Client: The target is a cold-shock domain protein from bacteria, a member of a family known for binding single-stranded nucleic acids. The binder is a 92-residue helical miniprotein. Both are numbered sequentially from the first residue shown.
Target sequence: MSRHQGKVRWFNEIKGYGFIEDQNGGDVFVHASQIIIHGYKKLSQGETVYFDLKEGAKGPVAFNVDQIPENSALVENILFQSTQSSIA
Starting binder sequence: SLIERIRREVRELIREFERVLEEGRRKGEIDPEIRRKAKRVVERIFDRAAETGDPDYIDEVRFKLLRAVVRLNLPGMNELLEAIVEAHDRVQ

Co-folded model of the target and the binder:
Amino acid sequence: MSRHQGKVRWFNEIKGYGFIEDQNGGDVFVHASQIIIHGYKKLSQGETVYFDLKEGAKGPVAFNVDQIPENSALVENILFQSTQSSIA
Amino acid sequence: SLIERIRREVRELIREFERVLEEGRRKGEIDPEIRRKAKRVVERIFDRAAETGDPDYIDEVRFKLLRAVVRLNLPGMNELLEAIVEAHDRVQ
């Protein structure tokens, strides 16, 4: 259930890859194809991201990279509760 | 063999690159002088590695250099990272 959290160290938009510093240490490779942020397959230096970590042949690799915390269902419940309050 | 000799020379050049990065670590930044020195070594690394004719090896070298720079996380690293990308592109 839990995802890794990290900060973008560097991302080359032209080549479509970069590195994320994992919250627990270490530099994790990311390719643009694993970025699931709507509309844009790039990351900004210093941006906080969430991802699945796998060990690859050339070191750790990030999959399914997003800006949304793993508990998206909880966030939706909070928004739903907030909307209910406003209507009342 | 010729390939083993090339790979040995590349390892020596990578050690030279690492010594230049250590100058940056001690100074606390990759300033333009350190960057120029490092870039010259990077270009030599890829020129020699490309002589193997082995794209997988050249790619391994690319990732080794990128990770070494990223790990240091020093001011001025972005320009050096881009120089590594450019040097790799030139020999592909």
What should I know about the site before we discuss mutations?

Consultant: All of this is computed, not measured: the structures are models, and whether a mutation strengthens, weakens or preserves binding is a calculated judgment. Real binding is unknown.

The site combines an aromatic patch with charge. On the target, Trp10, Tyr17, Phe19 and Phe29 offer aromatic surface, Arg9, Lys15 and Lys58 are positive, and Glu21 and Asp27 are negative. The binder meets them with helices 3 and 4 and the loop between. In the starting model, Phe63, Leu66, Arg67 and Val70 line helix 3, Asn73 sits in the loop, and Leu81, Glu82, Val85 and Asp89 continue along helix 4.

Client: Take Leu66→Pro first, in the middle of helix 3.

Consultant: It is strongly disfavored by the calculation, so the starting design remains the running best. Leu66 packs against the target's Trp10, Tyr17 and Phe19. With Pro66 the model no longer settles on a trustworthy arrangement of the two proteins, so no replacement contacts can be read. A likely reason is that proline disrupts a helix when placed in its middle, which would disturb the neighboring contact residues too.

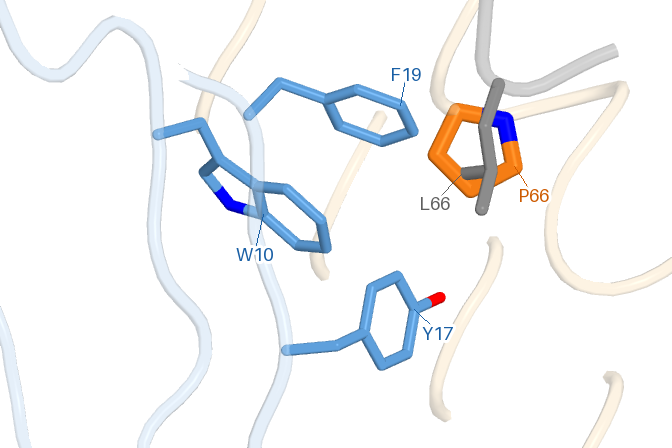
Leu66→Pro, with the old side chain in gray, the new one in orange and the target's Trp10, Tyr17 and Phe19 in blue. The close-ups each come from a single predicted structure, whose polar contacts are dashed; some don't hold up in repeat predictions, and the text doesn't count them.

Client: What about Met77→Ser, near the beginning of helix 4?

Consultant: This candidate is predicted to improve binding, by a plain margin, and it becomes the running best. Met77 makes only marginal contact with the target's Arg9 and Gln45. Ser77 hydrogen-bonds to Arg9, and the neighboring Asn78 gains a hydrogen bond to Arg9 as well. Asn73 no longer packs against that arginine, though it still hydrogen-bonds to it. The inference is that a small polar side chain suits a charged partner better than methionine's greasy one.

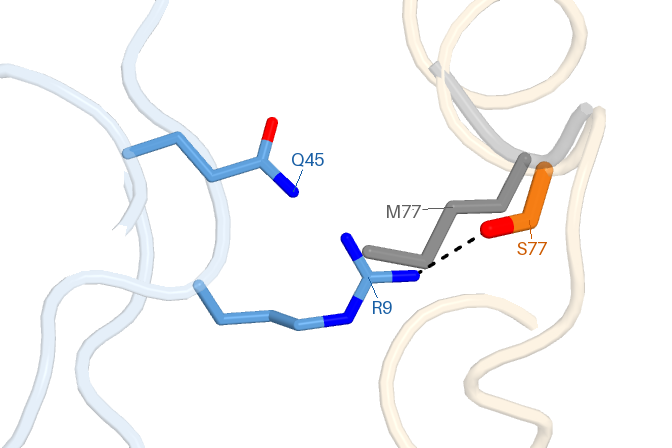
Met77→Ser beside the target's Arg9 and Gln45.

Client: Next, Leu81→Glu, one turn further along helix 4.

Consultant: Predicted affinity falls a long way, and the Ser77 design stays the running best. Leu81 packs on the target's Trp10. Once glutamate is there, the predicted complex loses its definition, and the new side chain's contacts can't be trusted. Placing a negative charge where a nonpolar side chain met an aromatic ring probably costs more than it returns.

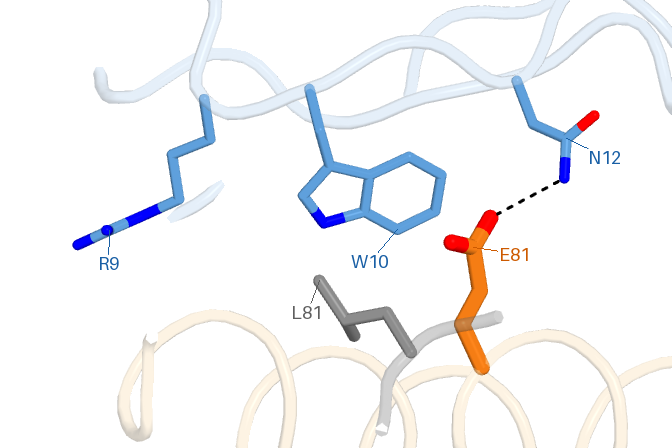
Leu81→Glu near the target's Arg9, Trp10 and Asn12.

Client: Now a pair: Phe17→Leu/Asn73→Arg. The first is in helix 1, the second in the loop between helices 3 and 4.

Consultant: Together they are favored by the calculation, again plainly, and the pair is carried forward as the running best. Position 17 has no lasting contact with the target before or after. At position 73, asparagine's hydrogen bond to the target's Arg9 gives way to an arginine that packs on Glu21 and forms salt bridges with Glu21 and Asp27. It also sits near Arg9, a like charge. Attraction to the two acids plausibly outweighs that repulsion, but the mutations came together, so the gain can't be assigned to either one.

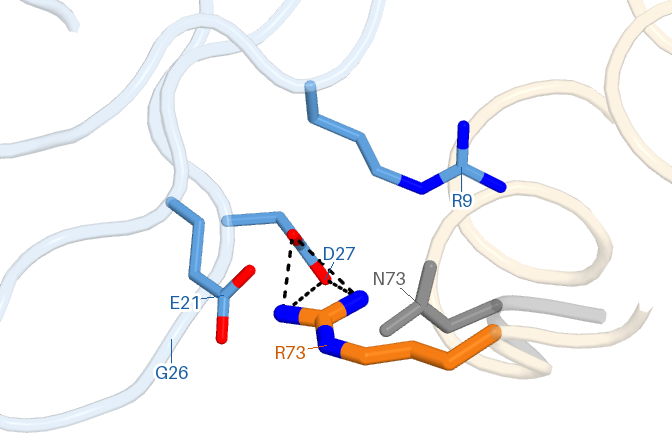
Asn73→Arg near the target's Arg9, Glu21, Gly26 and Asp27.

Client: Back to position 66, this time with Leu66→Arg.

Consultant: This one is predicted to impair binding severely, and the running best is unchanged. The leucine it replaces touches Trp10, Tyr17 and Phe19 on the target. With arginine, no reliable placement of the binder emerges. Unlike proline, arginine is at ease in a helix, so the likelier problem here is a long, charged side chain in a nonpolar contact.

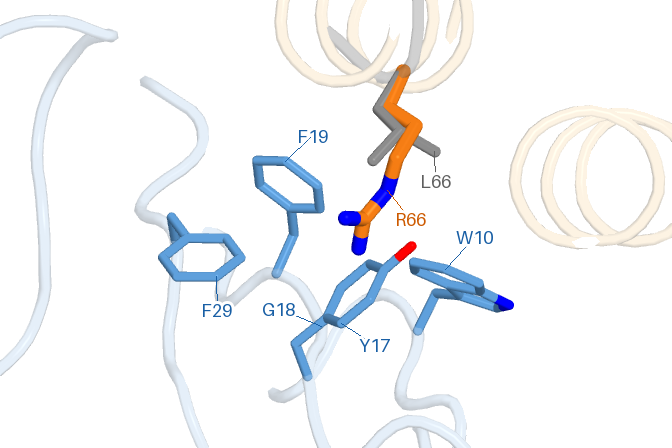
Leu66→Arg, laid onto the earlier design's pose, with the target's Trp10, Tyr17, Gly18, Phe19 and Phe29.

Client: And Val85→Phe, further along helix 4?

Consultant: Predicted affinity drops sharply, so the candidate is set aside. Val85 packs on the target's Trp10 and Lys15. The phenylalanine version gives no dependable model of the complex, so we can't see what the ring would touch. It stays nonpolar, which makes size the simplest suspect: there may be little room for a ring here.

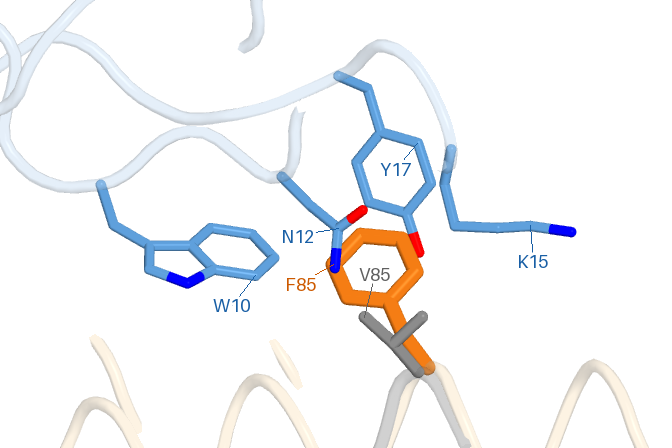
Val85→Phe, laid onto the earlier design's pose, near the target's Trp10, Asn12, Lys15 and Tyr17.

Client: Does Val85→Trp fare any differently?

Consultant: No, it too is heavily disfavored by the calculation, and the running best holds. Valine's packing on Trp10 and Lys15 is again replaced by an uncertain prediction with no contacts worth interpreting. Tryptophan is larger still, so the result fits the idea that bulk is poorly accommodated at this position.

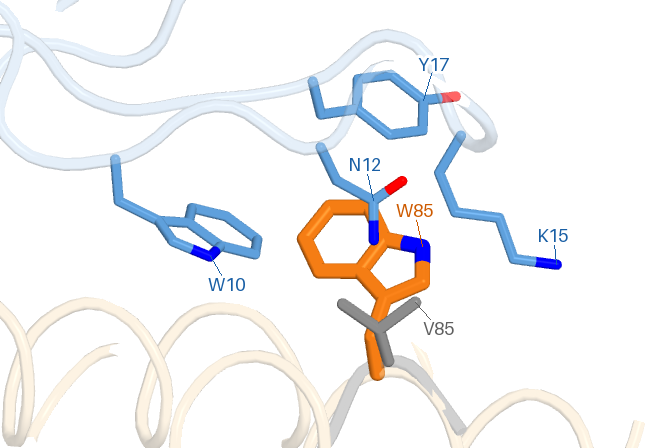
Val85→Trp near the target's Trp10, Asn12, Lys15 and Tyr17.

Client: Let's move to helix 3 and Phe63→Gln.

Consultant: Binding is predicted to suffer greatly, and the mutation is not kept. Phe63 packs on the target's Phe29 and on Lys58. With glutamine, the modelled interface becomes too uncertain to read. Glutamine is polar and lacks an aromatic ring, so it is probably a poor substitute against Phe29.

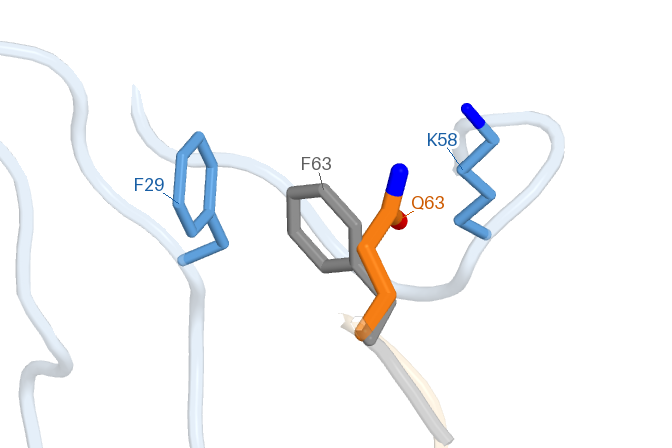
Phe63→Gln, laid onto the earlier design's pose, near the target's Phe29 and Lys58.

Client: Consider Glu4→Ala, at the start of helix 1.

Consultant: Predicted affinity is essentially unchanged, and the running best stays as it is. Neither the glutamate nor the alanine has a steady contact with the target. Losing a charge that far from the interface would be expected to matter little.

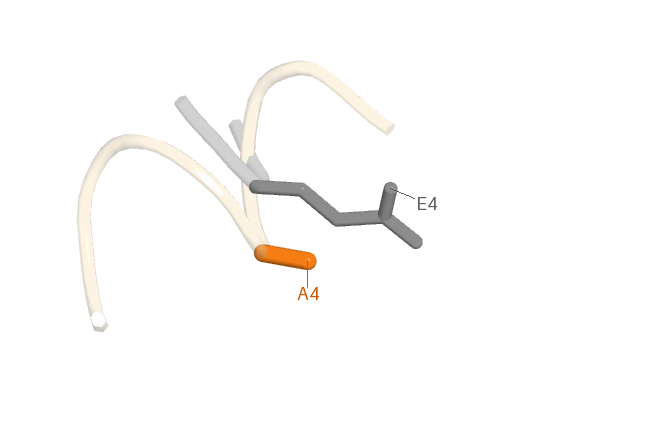
Glu4→Ala, with no target residue close enough to be drawn.

Client: Another pair: Glu12→Gly/Phe63→Leu, in helices 1 and 3.

Consultant: The calculation sees no real difference, so the pair isn't carried forward. Position 12 has no steady target contact with either residue. Leu63 still packs on Phe29 and Lys58, as the phenylalanine does, and the binder's Arg62 newly packs on the target's Tyr17. Leucine is nonpolar like phenylalanine, which may be why the contact survives the loss of the ring.

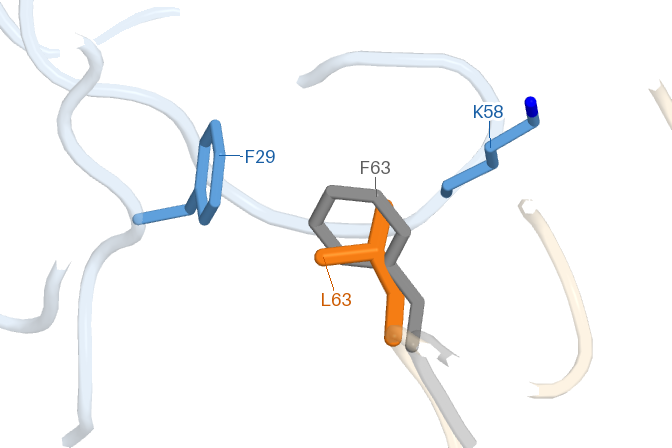
Phe63→Leu near the target's Phe29 and Lys58.

Client: If leucine is one direction, what of a bigger ring, Phe63→Trp?

Consultant: It is predicted to impair binding, plainly though not drastically, and Phe63 remains in the running best. Trp63 actually touches more of the target, reaching Tyr17 and Phe19 as well as Phe29 and Lys58. Meanwhile Leu66 loses its packing on Trp10. Perhaps the added bulk shifts the neighboring fit, so that extra contact in one place is paid for in another.

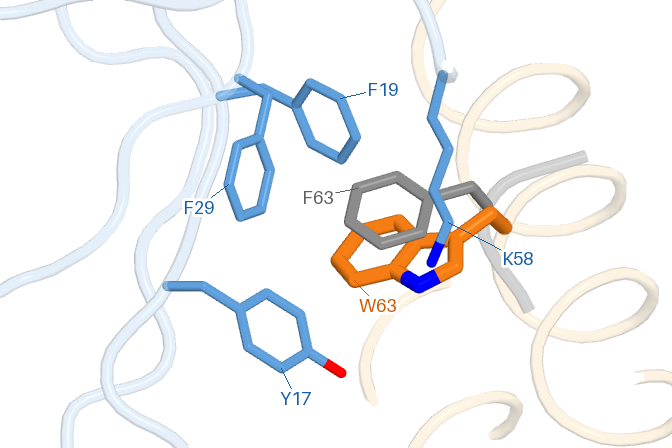
Phe63→Trp near the target's Tyr17, Phe19, Phe29 and Lys58.

Client: Position 81 again, now with Leu81→Tyr.

Consultant: Predicted affinity falls steeply, and the leucine is retained. Leu81 packs on the target's Trp10, while the tyrosine candidate yields no well-defined complex. One might hope for two aromatic rings to pair up, but tyrosine is bulkier than leucine and carries a hydroxyl group, and either feature could be unwelcome here.

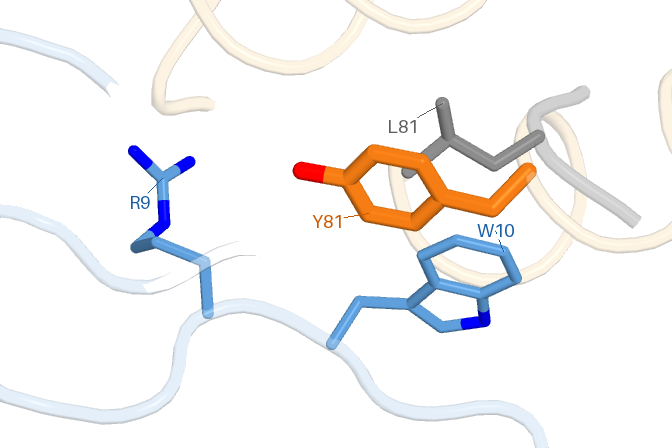
Leu81→Tyr near the target's Arg9 and Trp10.

Client: Then Glu22→Arg/Ala38→Leu, in helices 1 and 2.

Consultant: Binding is predicted to stay about where it was, and the running best is kept. None of the four side chains, old or new, holds a steady contact with the target. Even reversing a charge at position 22 makes no clear difference, presumably because it lies away from the interface.

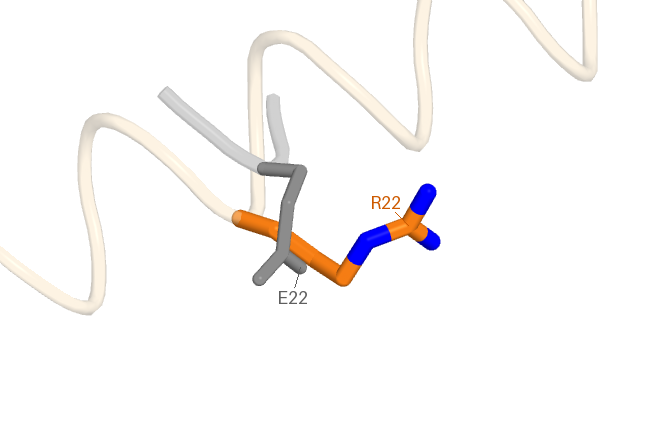
Glu22→Arg, with no target residue close enough to be drawn.

Client: Now Phe63→Leu/Arg67→Leu, both in helix 3.

Consultant: This pair is strongly disfavored by the calculation and goes no further. Arg67 packs on the target's Phe19 and Gly59, and its side chain hydrogen-bonds to the backbone of Asp27, Lys58 and Pro60. Leu67 keeps only the packing on Phe19. Leu63 holds on to Lys58 but not Phe29, while Arg62 gains packing on Tyr17. Since leucine can't form those hydrogen bonds, suspicion falls on position 67, especially as Phe63→Leu was tolerated alongside Glu12→Gly. Still, Arg67→Leu was not tested alone.

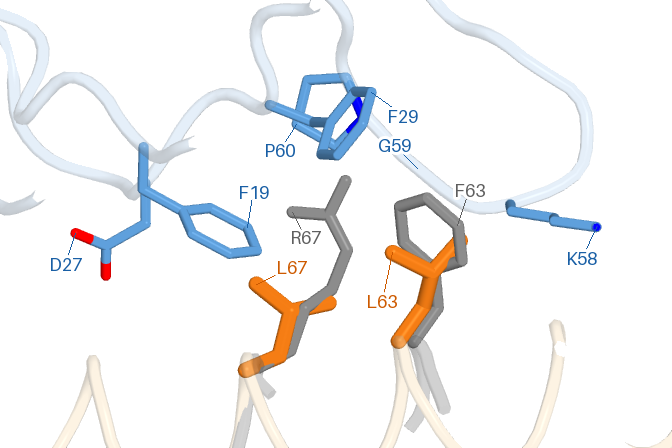
Phe63→Leu/Arg67→Leu near the target's Phe19, Asp27, Phe29, Lys58, Gly59 and Pro60.

Client: A subtle one: Asp59→Asn, at the start of the helix 3 contacts.

Consultant: Subtle in shape, but predicted affinity falls by a large amount, and aspartate stays. Asp59 forms a salt bridge with the target's Lys58. Asn59 still packs on that lysine, but it has no charge with which to keep the salt bridge. That loss is a reasonable partial explanation, though one lost contact seems little to account for so large a drop.

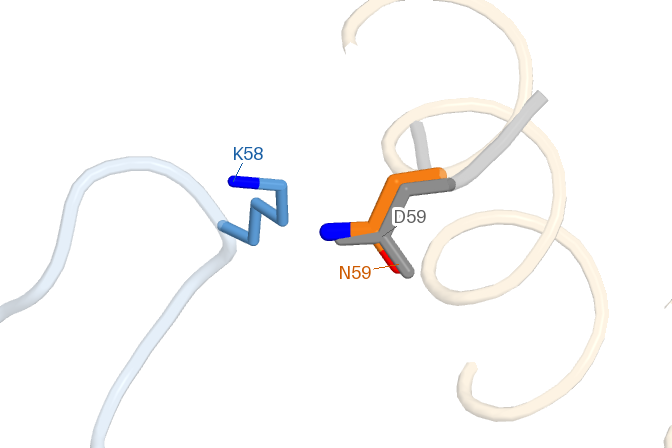
Asp59→Asn beside the target's Lys58.

Client: Next, Ile58→Leu/Phe63→Leu, also in helix 3.

Consultant: No meaningful change is predicted, so the running best stands. Position 58 has no steady contact with the target in either form. Leu63 packs on Phe19, Phe29 and Lys58. Around it, Glu60 gains packing on Lys58 and Arg62 on Tyr17, while Asp59 loses its salt bridge with Lys58. The gains may offset that loss. It also warns against blaming the Asp59→Asn result on the salt bridge alone.

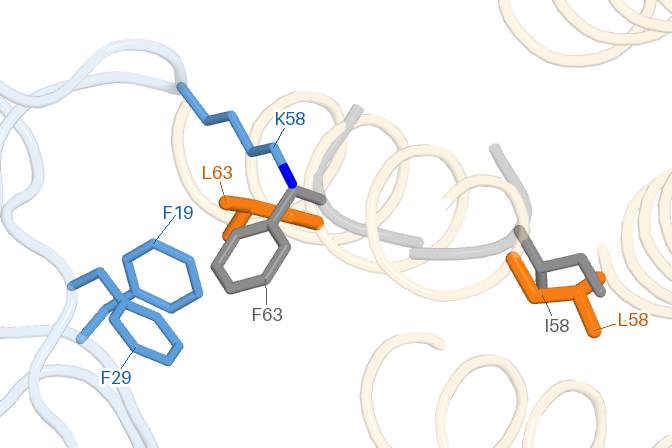
Ile58→Leu/Phe63→Leu near the target's Phe19, Phe29 and Lys58.

Client: And Arg73→Glu, in the loop?

Consultant: It is predicted to impair binding, by a plain margin, and Arg73 is kept. The arginine packs on the target's Glu21 and forms salt bridges with Glu21 and Asp27. Glu73 loses all of that and places a like charge near Glu21, and Val70 stops packing on Arg9. Repulsion between acids is the natural inference. This candidate supports arginine over glutamate at 73, but doesn't say how arginine alone compares with the original asparagine.

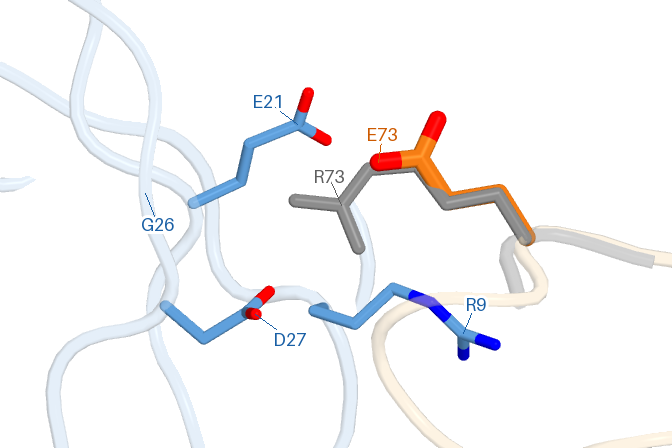
Arg73→Glu near the target's Arg9, Glu21, Gly26 and Asp27.

Client: So which design stands at the end?

Consultant: The one carrying Met77→Ser, Phe17→Leu and Asn73→Arg. Its predicted affinity is far above the starting design's, and its modelled interface is well defined.
Final binder sequence: SLIERIRREVRELIRELERVLEEGRRKGEIDPEIRRKAKRVVERIFDRAAETGDPDYIDEVRFKLLRAVVRLRLPGSNELLEAIVEAHDRVQ

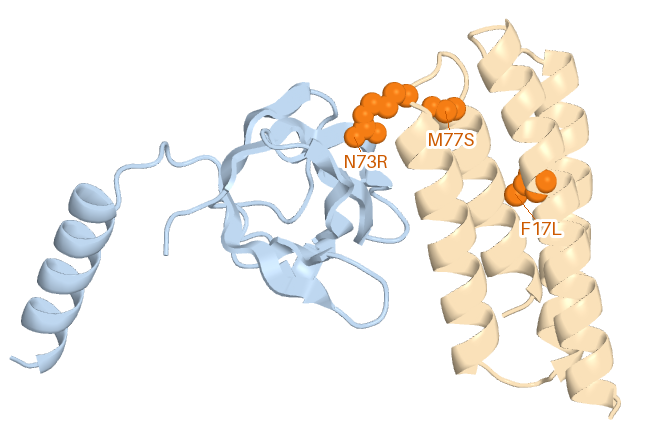
The whole final complex, with the target in pale blue, the binder in pale orange and the side chains that differ from the start as orange spheres.

Client: What, then, does this target want from a binder?

Consultant: The predictions favor a nonpolar core against the aromatic patch, framed by well-placed polar and charged groups. Leucine is preferred at 66 and 81, facing Trp10 and its neighbors: proline and arginine fail at the first in the calculation, glutamate and tyrosine at the second. Position 85 favors compact valine over large rings. Position 63 needs a nonpolar side chain to meet Phe29 and Lys58; phenylalanine serves, leucine appears tolerated in company, tryptophan costs something and glutamine much more.

Around that core, serine at 77 suits Arg9. Arginine at 73 suits Glu21 and Asp27 better than glutamate does, though its advantage over asparagine was seen only together with Phe17→Leu. Arginine at 67 appears valuable for its hydrogen bonds to the target's backbone, with the caveat that its loss was tested only in a pair. Aspartate is favored over asparagine at 59, for reasons the Lys58 salt bridge only partly explains.

Val70, Asn78, Glu82 and Asp89 also touch the target in the final model, but no mutation tested them. Changes at positions without target contact, such as 4, 22 and 38, made no clear difference. What to avoid, then, is charge or polarity within the nonpolar core, oversized rings where the fit is close, a helix breaker in helix 3, and acid placed beside Glu21.